Scientist: The target is a rhodanese-like domain-containing protein from Alphaproteobacteria: MAKGYKHLLAEAEAVIKSVTSDEMAVQFQNDSVVMVDIRDPRELEREGMIPDAFHAPRGMLEFWIDPESPYHKPRFSEAKTYVFYCASGWRSLLAAKVAQEMGLDARSLLGGFNEWKKAGNPVAERAVRGG

The starting antibody Fv, numbered sequentially along each chain, is: VH: EVQLVESGAEVKKPGSSVKVSCKASGGTFRNLAISWVRQAPGQGLEWMGGIFLKSGKTNYAQKFQGRVTITADRSTSTVYMELSGLRSEDTAVYYCARYGWDKKKTGLGLWGRGTLVTVSS VL: QSVLTQPPSASGTPGQRVTISCSGSSSNIRYNSVYWYQQLPGTAPKLLIYRSTKRPSGVPDRFSGSKSGTSASLAISGLRSEDEADYYCATLEFFVPAIVFGGGTKLTVL

Predicted complex (target, then binder):
Amino acid sequence: MAKGYKHLLAEAEAVIKSVTSDEMAVQFQNDSVVMVDIRDPRELEREGMIPDAFHAPRGMLEFWIDPESPYHKPRFSEAKTYVFYCASGWRSLLAAKVAQEMGLDARSLLGGFNEWKKAGNPVAERAVRGG
Amino acid sequence: EVQLVESGAEVKKPGSSVKVSCKASGGTFRNLAISWVRQAPGQGLEWMGGIFLKSGKTNYAQKFQGRVTITADRSTSTVYMELSGLRSEDTAVYYCARYGWDKKKTGLGLWGRGTLVTVSS
Amino acid sequence: QSVLTQPPSASGTPGQRVTISCSGSSSNIRYNSVYWYQQLPGTAPKLLIYRSTKRPSGVPDRFSGSKSGTSASLAISGLRSEDEADYYCATLEFFVPAIVFGGGTKLTVL
């Protein structure tokens, strides 16, 4: 039987350490951490983002991570803990698994940006590109 | 204005335990974590452990593992630190400190005034 | 646990600039944010610097922090007699959510 999304999420949960919004509210600005927002740009424009997070849309993620890719982003070569987040935590769990397979120390934010906001944690507006 | 109010000074005998409280007042219990830091007379600051207030998850310094227990009561906005098997070298001022997010008290920016615990025979 | 090394003492005269160092390792200062605390005699520590270089509201701009490699520094310009205190560096480690304090520096204002 082909794998459905529940199966894929279960596989990711087995190998990815998730972190809570409370834990990351302490750690999100630590120099050892990069918060990675994988949401669609329109989600950031509408709802904001975690302050200082690096926006790496899910669709390009692997090509931004890989140092041999012409689209490589130096942010992913910094030897840090990369905490991926999306709206609810599903997309980021899958993304963290791929990132870990590509050699990153990757985590997923449990409950995503939705839980981050619900907990009353800081929110920033999306940075203006080229600004 | 939010303050951390610690329980009063205590005199204890070797081998006993002490339980120090730390209450957040003047605000909501939105603190992310409470740390306990002690300072023996004339000495530096020493982290003992901490607790994440929402989850109740604790972490302890290796030196105190097995002797320290940190708990929280969210209904009263109070955190407790209990240190067992007291020895004379445990004589110190015990501080609680809040890790949280606000404009004036980011990071470990809000500290109690400290609780002196004296261990003597 | 990580070790942060500070000089045990420092001194200066009013108006001078003093620098207090905090030496660590690649496993603490290089990777983690550095915090600085001031402790006046008989009082609880007060946060001076967070995220290695930033000042909380209410801290004068004559206090500044910097970090390079495995070392961090607190600089106090325009030294005043009320700056006489103990100063501690600290790191907040990710994998062990622990605060590691340096040994402290006693600053004397002559």

Colleague: Every structure and binding outcome here is predicted, with no measurements behind it.

Scientist: What do heavy K54R and light F94L do?

Colleague: They are expected to help, and become the baseline. In CDR-H2, Arg54 keeps lysine's salt bridge to target Glu115 and adds one to Asp22, plausibly because its broader charged group spans both. In CDR-L3, the smaller Leu94 stays against target Val33, while neighboring light Phe95 takes over target Met24 and Thr81. Either substitution could be responsible.

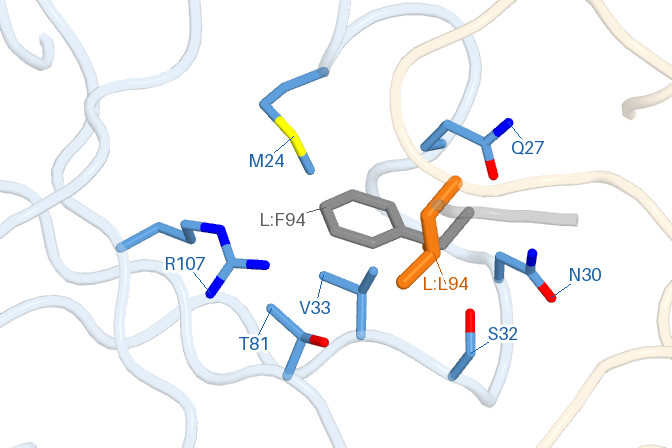
Light F94L near target Met24, Val33 and Thr81, with the old side chain gray, the new orange and target residues blue. Here and below, any dashes link polar atoms that lie close in one sampled model; the discussion ignores those that don't recur across predictions.

Scientist: And heavy A33Y with R54N?

Colleague: That mutant is expected to hurt. Tyr33 in CDR-H1 meets target Val26 more fully than alanine, but neutral Asn54 trades its salt bridges for a hydrogen bond to target Asp22. The lost charge probably matters.

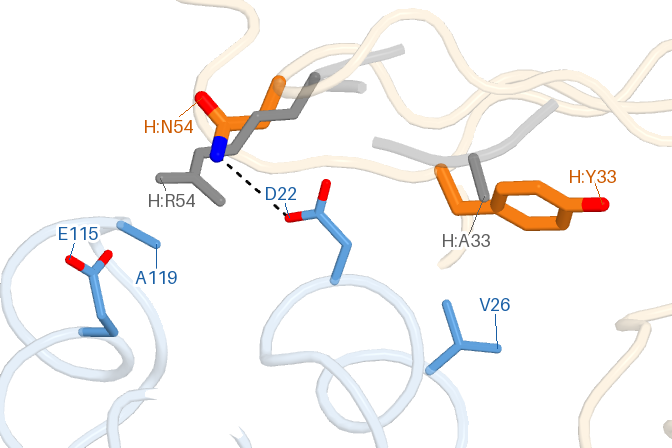
Heavy R54N and A33Y with target Asp22, Val26 and Glu115.

Scientist: How about light S33G and R51A?

Colleague: These are expected to hurt. Gly33 in CDR-L1 retains backbone hydrogen bonds but loses serine's side-chain contact with target Asn30. Ala51 in CDR-L2 gives up the salt bridge to target Asp52 and only grazes Gln29. This polar patch may need more than such small residues offer.

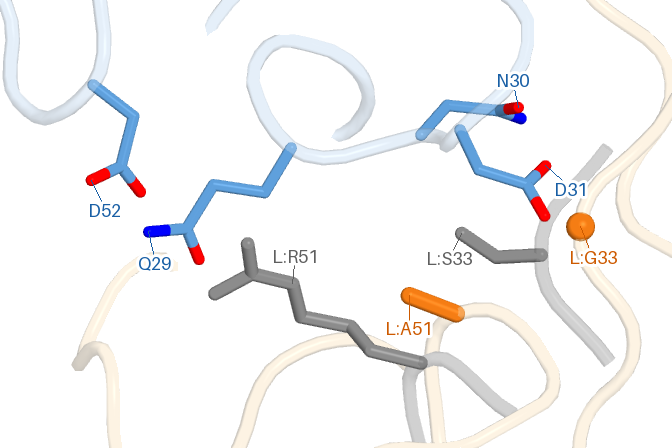
Light S33G and R51A with target Gln29, Asn30 and Asp52.

Scientist: What about heavy R54A, S55T and D102E?

Colleague: Expect them to hurt badly. Ala54 still touches target Asp22 but cannot form salt bridges, again suggesting that charge matters. Thr55 loses serine's faint contact with that aspartate, and position 102 engages the target in neither form.

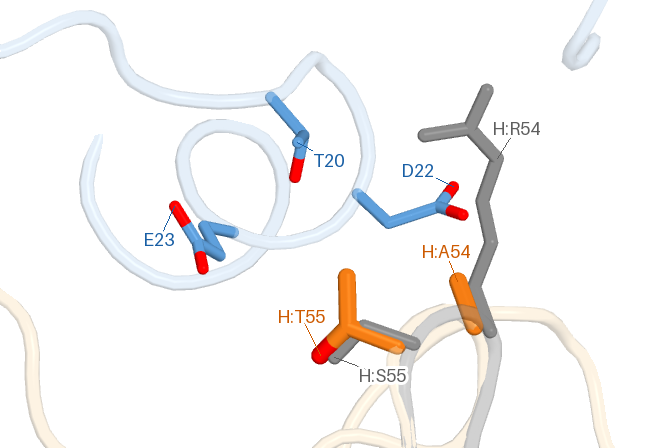
Heavy R54A and S55T near target Asp22 and Glu23, with the old binder overlaid on the new pose.

Scientist: Heavy K104G and K105E, plus light P97L?

Colleague: This combination is expected to help, so it becomes the baseline. Light Pro97 had no lasting contact, whereas leucine reaches target Val26 and Gln27, plausibly adding hydrophobic packing. In CDR-H3, both lysines lacked steady contacts; Gly104 just brushes target Gln29 and Glu105 stays unengaged. Leucine's own share isn't isolated.

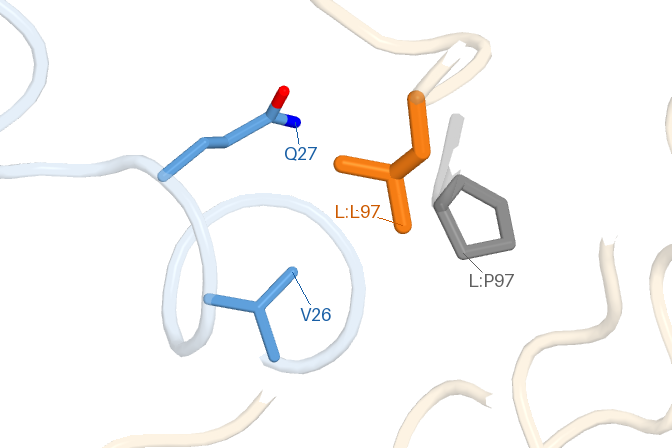
Light P97L with target Val26 and Gln27.

Scientist: What happens with light Y31K and S33N?

Colleague: Little change is expected, and the baseline stays. Lys31 keeps a backbone hydrogen bond to target Ser32 but loses tyrosine's contacts with Glu78, Ala79 and Lys80. Asn33 rests against target Asn30 without serine's hydrogen bonds. New heavy-chain contacts with target Asp22 and Val26 may compensate.

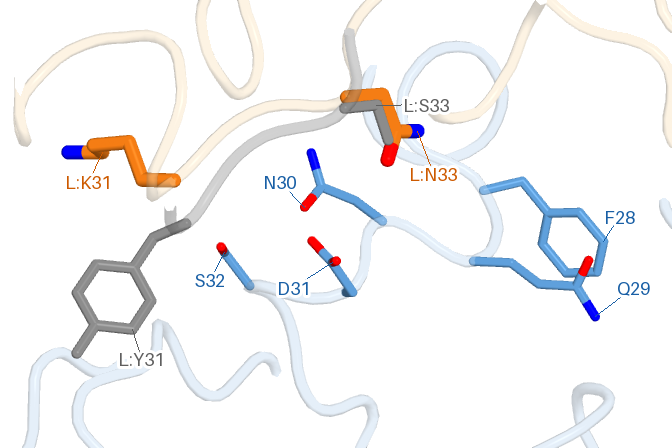
Light Y31K and S33N near target Asn30 and Ser32, with the old binder overlaid on the new pose.

Scientist: And heavy R54K with light R51H?

Colleague: They are expected to hurt severely, and no reliable binding arrangement emerges. The arginines had formed salt bridges, heavy Arg54 with target Glu115 and light Arg51 with target Asp52. Lysine made the former in the starting design, so suspicion leans toward the shorter, mostly neutral histidine.

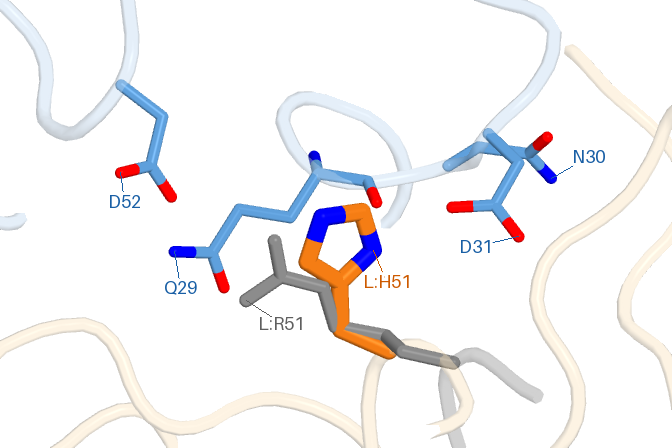
Light R51H with target Gln29 and Asp52.

Scientist: What of heavy S55H and light L92N?

Colleague: Again the pair is expected to hurt greatly, leaving the complex's geometry uncertain. Heavy Ser55 only skimmed target Asp22, and light Leu92 skimmed target Gln27 and Asn30. Such faint contacts don't explain the result.

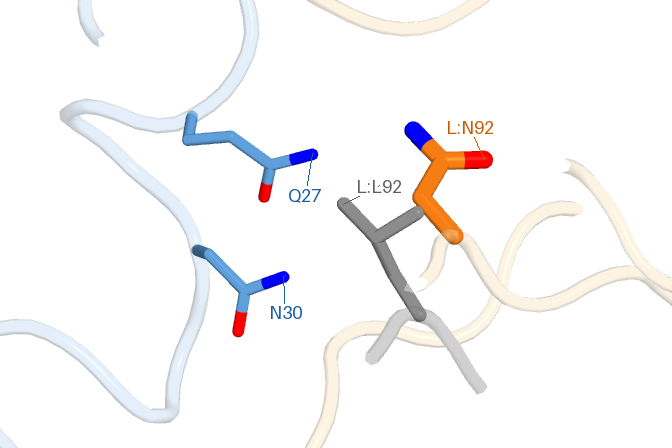
Light L92N with target Gln27 and Asn30.

Scientist: Light L94M and L97Y?

Colleague: That mutant is expected to hurt substantially. Met94 keeps target Ser32 and Val33 but loses Gln27 and Asn30. Tyr97 keeps target Val26 but also loses Gln27. Compact, branched leucines may fit here better than a longer chain or a ring.

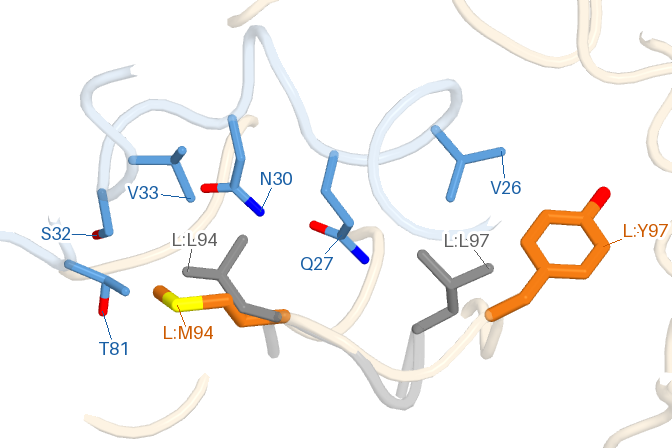
Light L94M and L97Y around target Val26, Gln27 and Val33.

Scientist: How do heavy W101L and light S33N fare?

Colleague: Together they are expected to help, and both join the baseline. In CDR-H3, Leu101 retains tryptophan's contacts with target Phe28 and Pro122 and adds Ala25 and Asn121, perhaps settling closer because it is smaller. Light Asn33 loses serine's hydrogen bond to target Asn30 but keeps the one to Asp31's backbone. S33N brought no gain alongside Y31K, which points toward leucine without proving it.

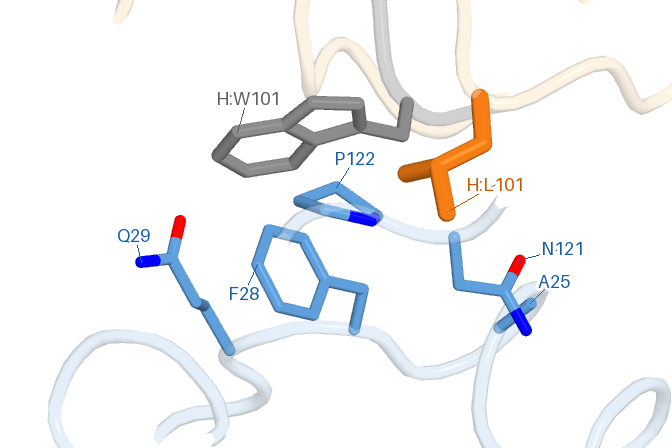
Heavy W101L with target Ala25, Phe28, Asn121 and Pro122.

Scientist: What about heavy R30K and G100V?

Colleague: These are expected to hurt considerably. In this baseline, CDR-H1's Arg30 forms a salt bridge with target Asp22 and hydrogen bonds with Asn121 and Ala119's backbone. Lysine merely grazes Ala119, so charge alone seems insufficient. Position 100 has no steady contact either way, though valine could strain the loop.

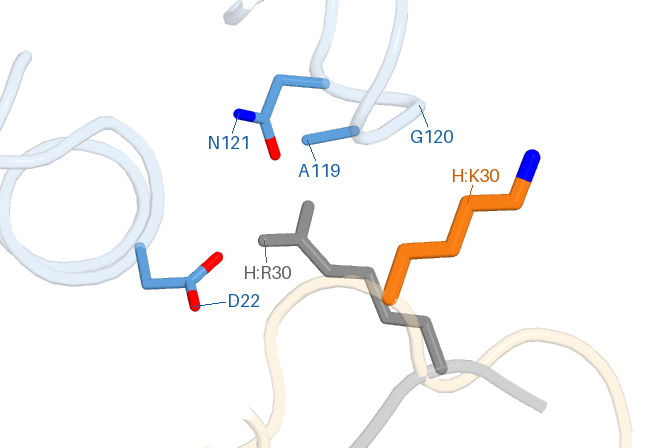
Heavy R30K with target Asp22, Ala119 and Asn121.

Scientist: Heavy K57Y with light N33K and L94Q?

Colleague: They are expected to hurt sharply, with no dependable placement on the target. Tyrosine cannot reproduce heavy Lys57's salt bridge to target Glu23. Light Lys33 may be too long for asparagine's spot beside target Asn30 and Asp31, and light Gln94 puts a polar group where leucine met target Val33. Any could contribute.

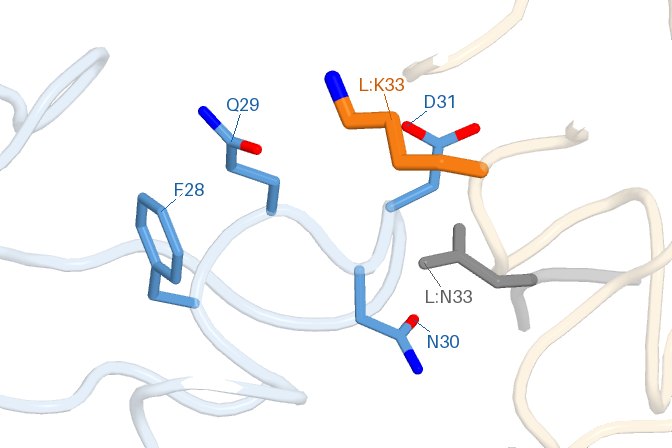
Light N33K with target Asn30 and Asp31.

Scientist: And heavy T106V with G107K?

Colleague: Binding is expected to stay about the same, so neither is kept. Threonine lay against target Phe28; the similarly sized valine meets Val26 instead, with a backbone hydrogen bond to Gln29. Position 107 stays unengaged. Heavy Leu101 loses target Ala25 and Phe28, so gains and losses may cancel.

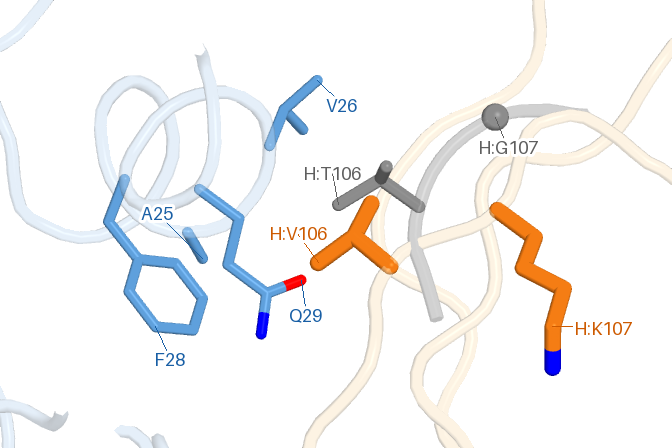
Heavy T106V and G107K near target Val26, Phe28 and Gln29.

Scientist: What if heavy T106V accompanies R30K?

Colleague: That is expected to hurt a great deal. Lys30 again loses arginine's bonds to target Asp22, Ala119 and Asn121. Val106 shifts to target Val26, and heavy Leu101 loses target Phe28 and Pro122. Both R30K mutants fare badly, while T106V was tolerated with G107K, making lysine the likelier cause.

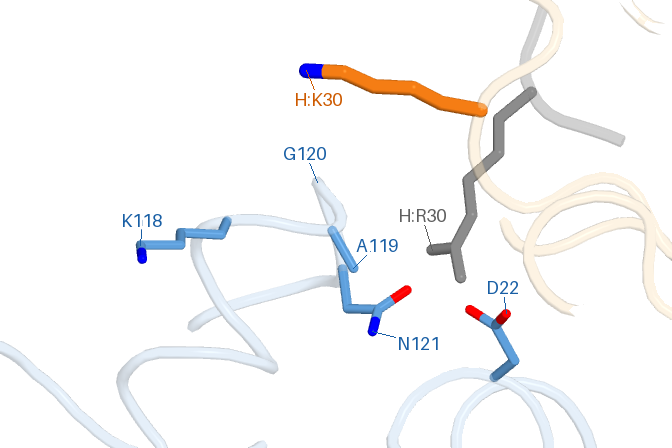
Heavy R30K with target Asp22, Ala119 and Asn121.

Scientist: And heavy F29V with T106V?

Colleague: The pair is expected to hurt. Val106 again swaps target Phe28 for Val26, and heavy Leu101 loses its Phe28 contact. Neither residue at heavy position 29 steadily touches the target, but phenylalanine there often supports CDR-H1, so shrinking it might unsettle that loop.

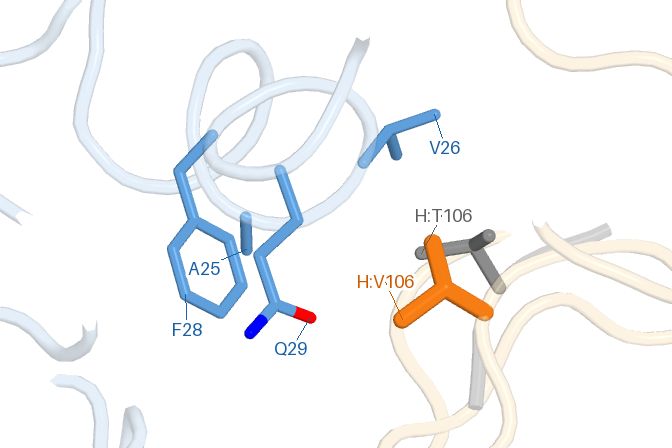
Heavy T106V with target Val26 and Phe28.

Scientist: Which design is best overall?

Colleague: The baseline carrying heavy K54R, W101L, K104G and K105E with light S33N, F94L and P97L. Its modelled interface is confident, and it is predicted to bind far better than the start: VH: EVQLVESGAEVKKPGSSVKVSCKASGGTFRNLAISWVRQAPGQGLEWMGGIFLRSGKTNYAQKFQGRVTITADRSTSTVYMELSGLRSEDTAVYYCARYGLDKGETGLGLWGRGTLVTVSS VL: QSVLTQPPSASGTPGQRVTISCSGSSSNIRYNNVYWYQQLPGTAPKLLIYRSTKRPSGVPDRFSGSKSGTSASLAISGLRSEDEADYYCATLELFVLAIVFGGGTKLTVL

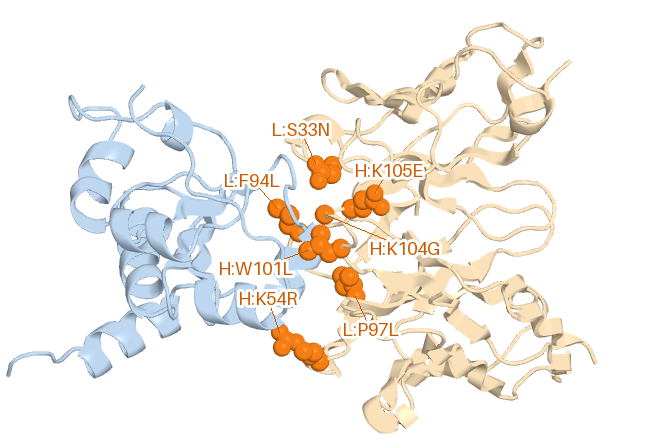
The final complex, with the target pale blue, the binder pale orange and side chains differing from the start as orange spheres.

Scientist: So what does this target want from a binder?

Colleague: The predictions favor positive side chains facing its acidic helices: heavy Arg30 at Asp22, Arg54 at Asp22 and Glu115, and Lys57 at Glu23. They favor hydrophobic cover for target Val26, Phe28, Val33 and Pro122, supplied by heavy Leu32, Phe52 and Leu101 and light Leu94 and Leu97. The target's loop from Gln29 to Ser32 suits polar partners, including light Asn32, Asn33, Arg51 and Lys67.

Although the substitutions always came in combinations, the predictions argue against lysine at heavy 30, neutral residues at heavy 54, replacing light Arg51, and exchanging the light 94 and 97 leucines for longer, polar or aromatic side chains.